# Mutating a minibinder against a Caulobacterales response regulator

The target is a response regulator from Caulobacterales, or possibly one domain of it.

Target sequence: MGWALGRHVLIIEDEALISIEIEALLSDQGFESFDWATSPRQALQCAKDHRPDLITADLRILDGTGLEAVDAILAEMADIPVVFVTANSDMLNGQSQFPVVTKPIMPAQLTAACQRVCQQAGV

Starting sequence of the 88-residue minibinder: SVHIARKMVDIAIRRVLAAASTPEGPVLVDRFAKSIETFEEQARQGEAEIARGEAPEPNAPEIVEEAWPLIEEAKRRLERLKAYVASQ

Modelled complex:
Amino acid sequence: MGWALGRHVLIIEDEALISIEIEALLSDQGFESFDWATSPRQALQCAKDHRPDLITADLRILDGTGLEAVDAILAEMADIPVVFVTANSDMLNGQSQFPVVTKPIMPAQLTAACQRVCQQAGV
Amino acid sequence: SVHIARKMVDIAIRRVLAAASTPEGPVLVDRFAKSIETFEEQARQGEAEIARGEAPEPNAPEIVEEAWPLIEEAKRRLERLKAYVASQ
Repeated sequence: MGWALGRHVLIIEDEALISIEIEALLSDQGFESFDWATSPRQALQCAKDHRPDLITADLRILDGTGLEAVDAILAEMADIPVVFVTANSDMLNGQSQFPVVTKPIMPAQLTAACQRVCQQAGV
Repeated sequence: SVHIARKMVDIAIRRVLAAASTPEGPVLVDRFAKSIETFEEQARQGEAEIARGEAPEPNAPEIVEEAWPLIEEAKRRLERLKAYVASQ
């Protein structure tokens, strides 16, 4: 819980209810700052306006993919922890350098994945 | 859980208030209403499970008992939000 304090999260998800659920779960873990983006263009702009300490990303979103969004952000701002949260894990061909949490979201899986990537990055 | 549901209610209200004077305001009100319906259905399912002796957790009666006040509070807050957004 202390590891999350003061950290900013970018949630890349085009379904508002799912983004609210993710925010609620991460708020319970001590994250206090959130941005929400629904497209790769919006996600990159959010990250530029306020660099995230953690990104959660769905893969299929408005006007592109969460993978496109993450790739664009990391090209400009390397070393941000990422967790994919998606119903479309098959788009990763069974391999990803980042943890994948499949929908429907199991709270313990999400919190464990986020904690793991934040700890590995020294967050 | 009721704890997470309480946080989701608070976040939903915050987002509606932030967007109240925009075209998104009414859309977010509708989504908040749908979230309450989902939460209510889950509470009714929990009651049915308890009545059949099929509750999945020993504390299921306490969880359901705590859920109903939250659902009723959310419904009251929804009605106030509808009025506020309409006045913008």

All structures here are predicted, and every verdict on binding is computed from them rather than measured.

## 1. What does R31T do on the binder's second helix?

In the starting design, our first reference, binder R31 only grazes the target's A16. With threonine in its place, the design is predicted to bind far better and becomes the reference. T31 rests against both A16 and L17 of the target. A short side chain with a methyl group probably suits this nonpolar patch better than a long, charged one.

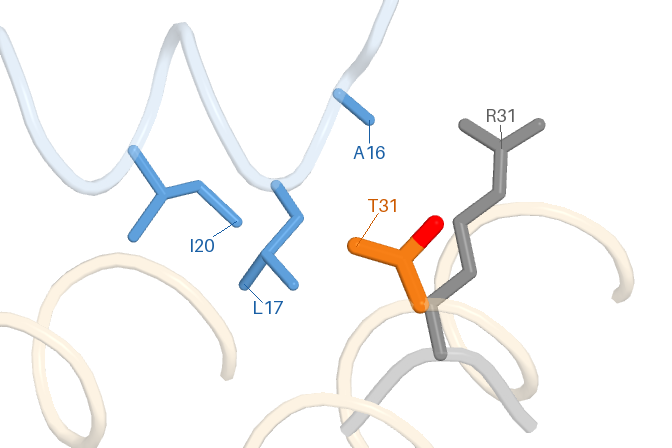
R31T, with the old side chain in gray, the new one in orange and target residues A16, L17 and I20 in blue. The close-ups each come from a single predicted structure, whose polar contacts are dashed; the text follows the consensus of the predictions, so the two can differ.

## 2. How does R14M fare on the first helix?

Binder R14 forms a salt bridge with the target's E23. The calculation strongly disfavors methionine here, so the reference stays. No reliable bound arrangement emerges, but a likely cause is that a neutral side chain cannot pair with the glutamate's charge.

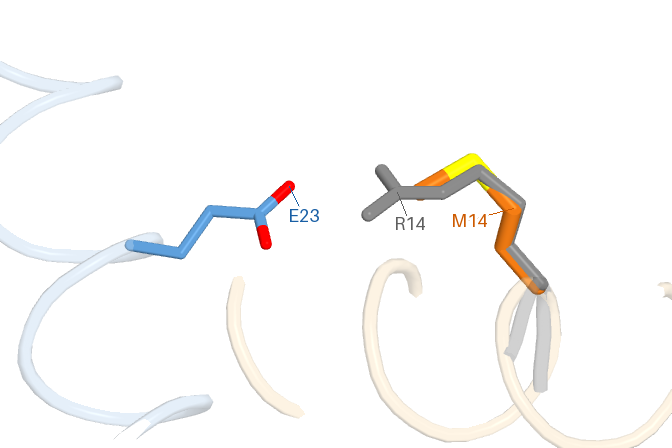
R14M, overlaid on the reference pose beside target E23.

## 3. What happens when I4V/I11A shrinks two side chains?

Both isoleucines sit on the binder's first helix, where I4 touches target L25 and D28, and I11 touches target I20, E23 and A24. Trimming them is predicted to impair binding severely, and the pair is dropped. The binder cannot be placed with confidence. Lost hydrophobic contact is a plausible reason, though this design cannot separate the two mutations.

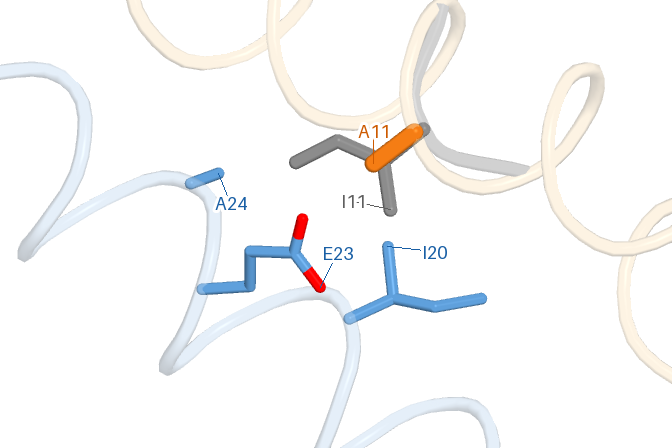
I11A on the reference pose, with target I20, E23 and A24.

## 4. Does the change of shape in I11L matter?

Leucine is an isomer of binder I11, which lies against target I20, E23 and A24. The design is a much poorer predicted binder, so isoleucine stays. L11 still meets E23 and A24 but loses I20. This suggests that the site needs a particular branching as well as a nonpolar side chain.

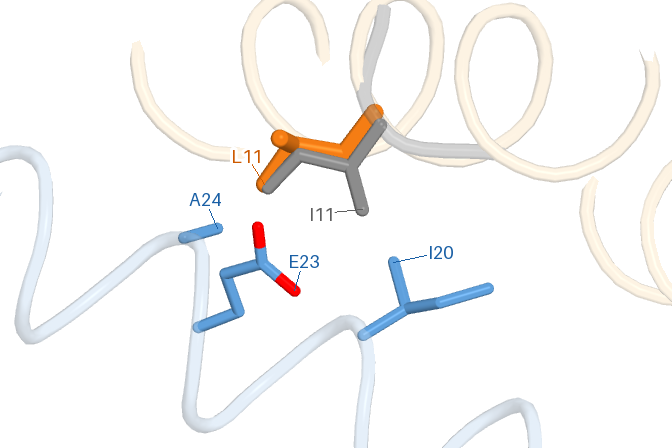
I11L beside target I20, E23 and A24.

## 5. What comes of pairing an amide and a ring in M8N/I11Y?

In the reference, M8 on the binder's first helix contacts target I20, E21 and A24, while I11, a turn along, covers I20, E23 and A24. The pair is heavily disfavored by the calculation and is set aside. Its pose is uncertain. Asparagine may be too polar, or tyrosine too bulky, for the surface around I20.

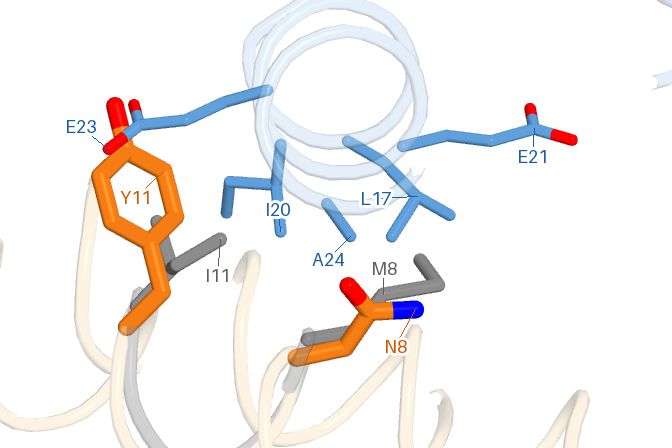
M8N/I11Y superimposed on the reference pose, near target L17, I20, E21, E23 and A24.

## 6. How do the neighboring tyrosines of K7Y/M8Y perform?

Binder K7 lies along target A24, S27 and D28, and M8 along target I20, E21 and A24. This design is predicted to bind far worse, leaving the reference unchanged. There is no dependable model of its contacts. Two rigid rings may fit poorly where flexible chains lay against the target's helix.

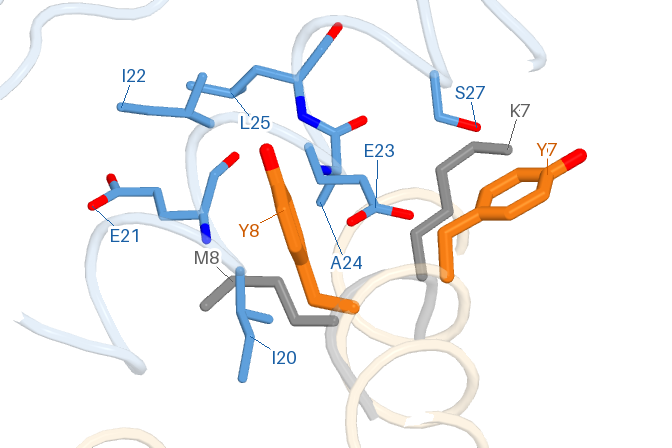
K7Y/M8Y on the reference pose, with target residues I20 through L25 and S27.

## 7. What does a larger ring do in M8W?

Tryptophan alone now replaces binder M8, next to target I20, E21 and A24. The mutation is predicted to impair binding greatly and is not kept. The complex has no clear predicted geometry. Since both side chains are hydrophobic, methionine's slim, adaptable shape is probably what counts.

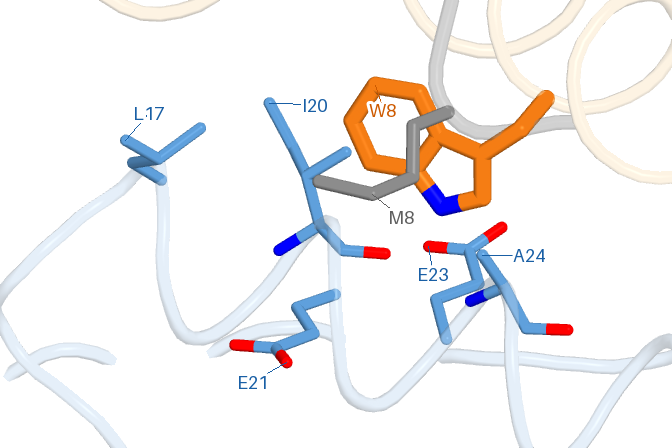
M8W overlaid on the reference pose, among target L17, I20, E21, E23 and A24.

## 8. What follows when K7Q removes a charge?

Binder K7 touches target A24, S27 and D28, and glutamine offers a polar but neutral substitute. The result is a far poorer predicted binder, so lysine remains. Its placement is unresolved. Positive charge near D28 may matter, although the K7 salt bridge seen in the starting design is not evident in the current reference.

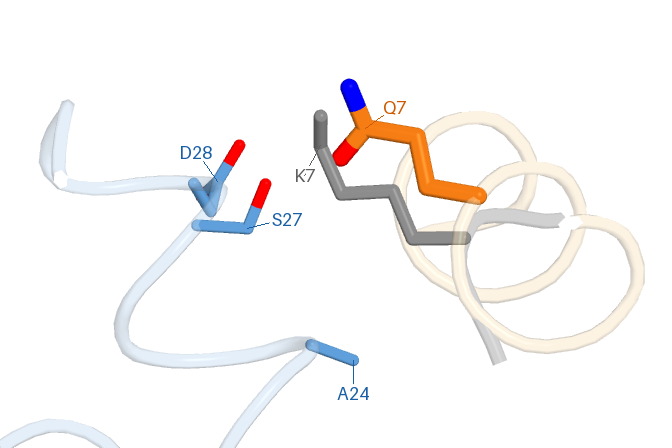
K7Q on the reference pose, facing target A24, S27 and D28.

## 9. How does the target take the added charge of I11R?

The target neighbors of binder I11 include the acidic E23 as well as the nonpolar I20 and A24. Arginine is strongly disfavored by the calculation and goes no further. No trustworthy pose shows whether it could reach E23. Crowding a long, charged group between the nonpolar residues probably costs more than any attraction repays.

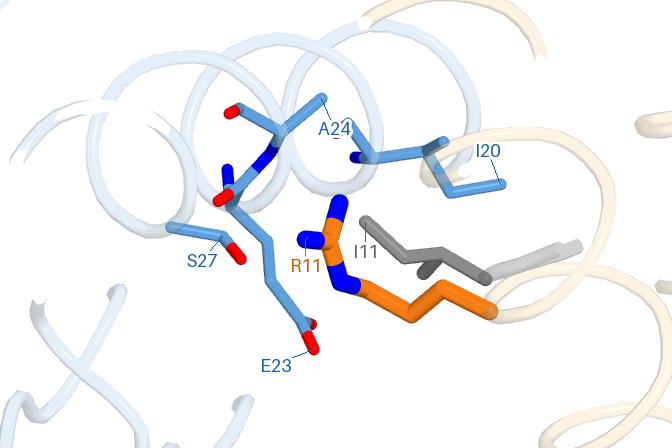
I11R superimposed on the reference pose, with target I20, E23, A24 and S27.

## 10. What does a longer chain bring in I4M?

Binder I4 nestles against target L25 and D28. With methionine there, the design is predicted to bind much worse, and I4 is retained. The new contacts cannot be read reliably. Compact, branched isoleucine may fill this spot in a way that a more flexible chain does not.

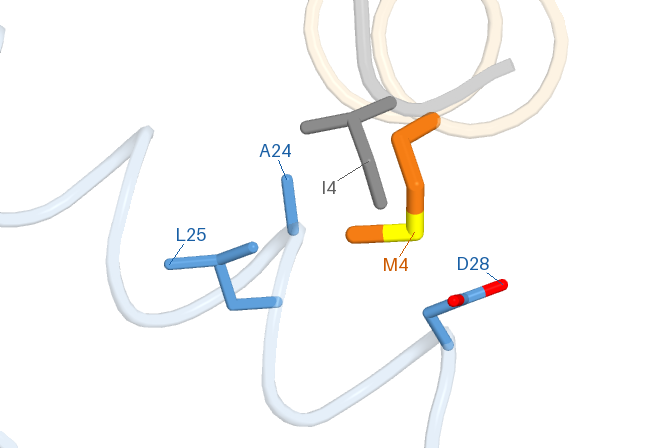
I4M on the reference pose, near target A24, L25 and D28.

## 11. How does K7Y behave by itself?

Tyrosine again replaces binder K7 beside target A24, S27 and D28, this time with M8 intact. The calculation disfavors it by a wide margin, and the reference holds. The prediction settles on no convincing pose. Glutamine and tyrosine both lack lysine's charge, which supports the idea that it helps near D28.

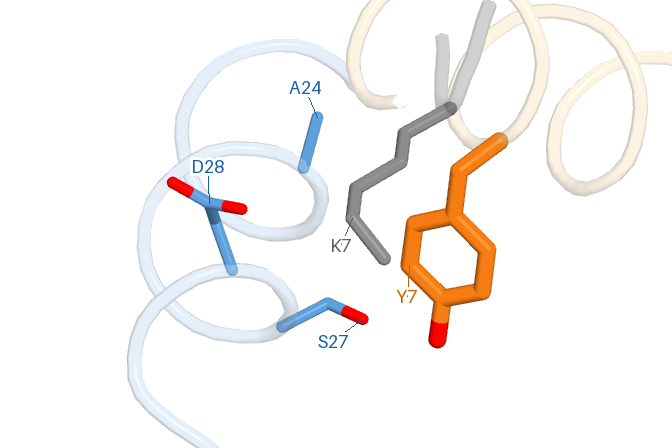
K7Y overlaid on the reference pose, alongside target A24, S27 and D28.

## 12. What is the effect of an aromatic side chain in R14Y?

Binder R14 pairs with target E23, to which a tyrosine could in principle donate a hydrogen bond. The swap is predicted to impair binding sharply and is discarded. As with methionine, the bound position is unclear, and the missing positive charge is the likely common cause.

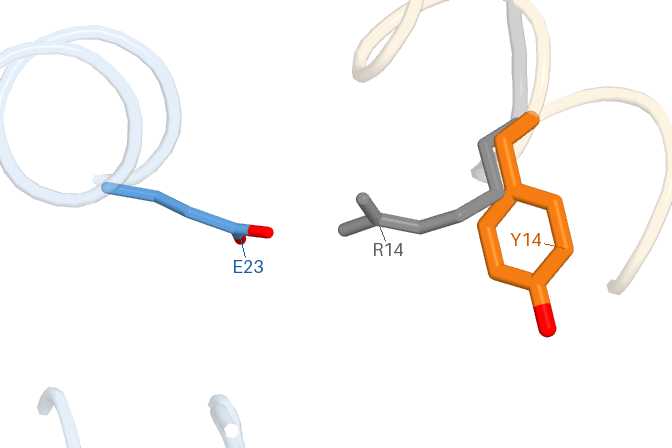
R14Y on the reference pose, next to target E23.

## 13. What do two glutamates change in I13E/K34E?

Neither I13 on the binder's first helix nor K34 on its second keeps a consistent contact with the target. The pair is favored by the calculation, and this design becomes the reference, with R31T still in place. Neither glutamate touches the target consistently either, so contacts do not explain the gain, and neither mutation can be credited alone.

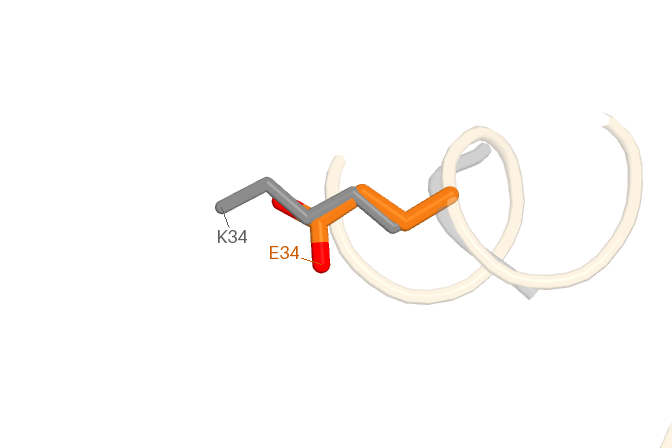
K34E, with no target residue near enough to draw.

## 14. How does trading a hydroxyl for hydrocarbon in S35L play out?

S35, on the binder's second helix, makes only glancing contact with target L17. Leucine is predicted to improve binding and is carried into the new reference. L35 now sits against L17, probably burying nonpolar surface that the small, polar serine left exposed.

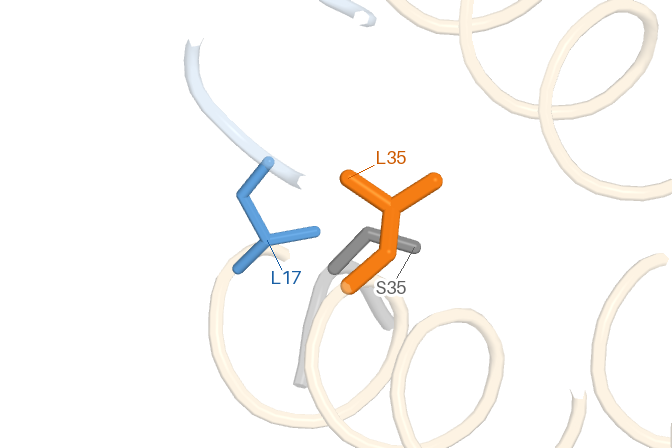
S35L beside target L17.

## 15. What does M8Y do without a second mutation?

In the current reference, binder M8 touches target I20 and E21. Tyrosine makes the design a much poorer predicted binder, so methionine stays. Y8 keeps both contacts and also reaches target A24, so lost contacts do not account for the result. As with tryptophan, a stiff ring may simply fit less well.

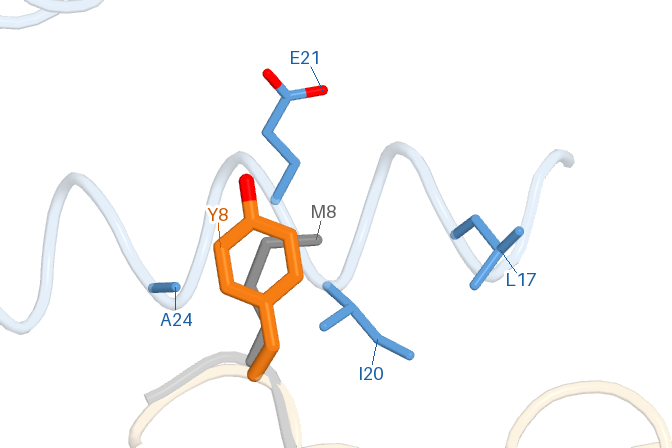
M8Y among target L17, I20, E21 and A24.

## 16. What happens when R14K swaps one positive charge for another?

Lysine replaces binder R14, the salt-bridge partner of target E23. Predicted binding is about the same, and the reference keeps arginine. K14 also forms the bridge. Alongside the methionine and tyrosine results, this suggests that the charge matters more than which group carries it.

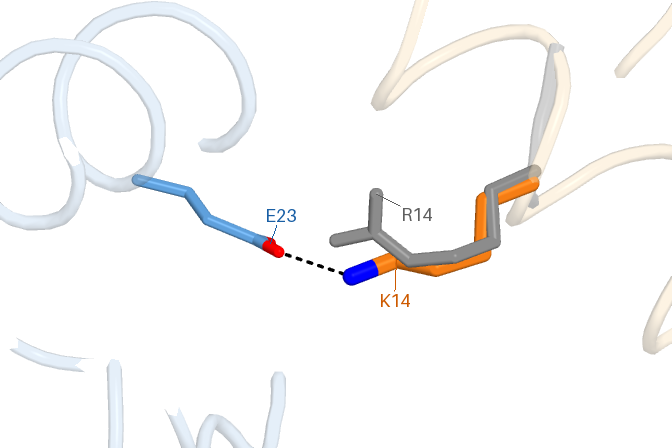
R14K next to target E23.

## What does this target want from a binder?

The best design overall is design 14, which carries I13E/R31T/K34E/S35L. It is predicted to bind far better than the start, with a confidently modelled interface.

Its sequence: SVHIARKMVDIAERRVLAAASTPEGPVLVDTFAELIETFEEQARQGEAEIARGEAPEPNAPEIVEEAWPLIEEAKRRLERLKAYVASQ

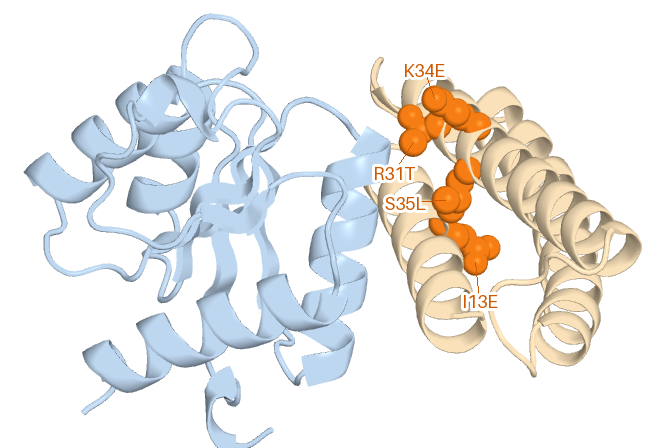
The final complex, with the target in pale blue, the binder in pale orange and side chains that differ from the start as orange spheres.

The predictions favor closely fitted, nonaromatic hydrophobic side chains along the binder's first helix: I4 against target L25 and D28, M8 against I20 and E21, and I11 against I20, E23 and A24. Shape appears to matter, since even I4M and I11L are strongly disfavored.

Around this core, they favor positive charge facing the target's acids, with lysine at binder position 7 near D28 and arginine or lysine at 14 for E23. Binder R15 also bridges to E23, hydrogen-bonds to target S19 and touches I20 and W36. Binder H3 hydrogen-bonds to target D28, and binder L28 meets target W36. None of these three is varied, so their importance is untested.

On the second helix, the calculation prefers side chains that cover the target's nonpolar A16 and L17: a small threonine at 31 and a leucine at 35. Binder E34 also touches L17 in the final model, though it is tested only together with E13.

The predictions argue against aromatic rings at binder positions 7, 8 and 14, against removing the positive charge at 7 or 14, and against putting arginine at 11.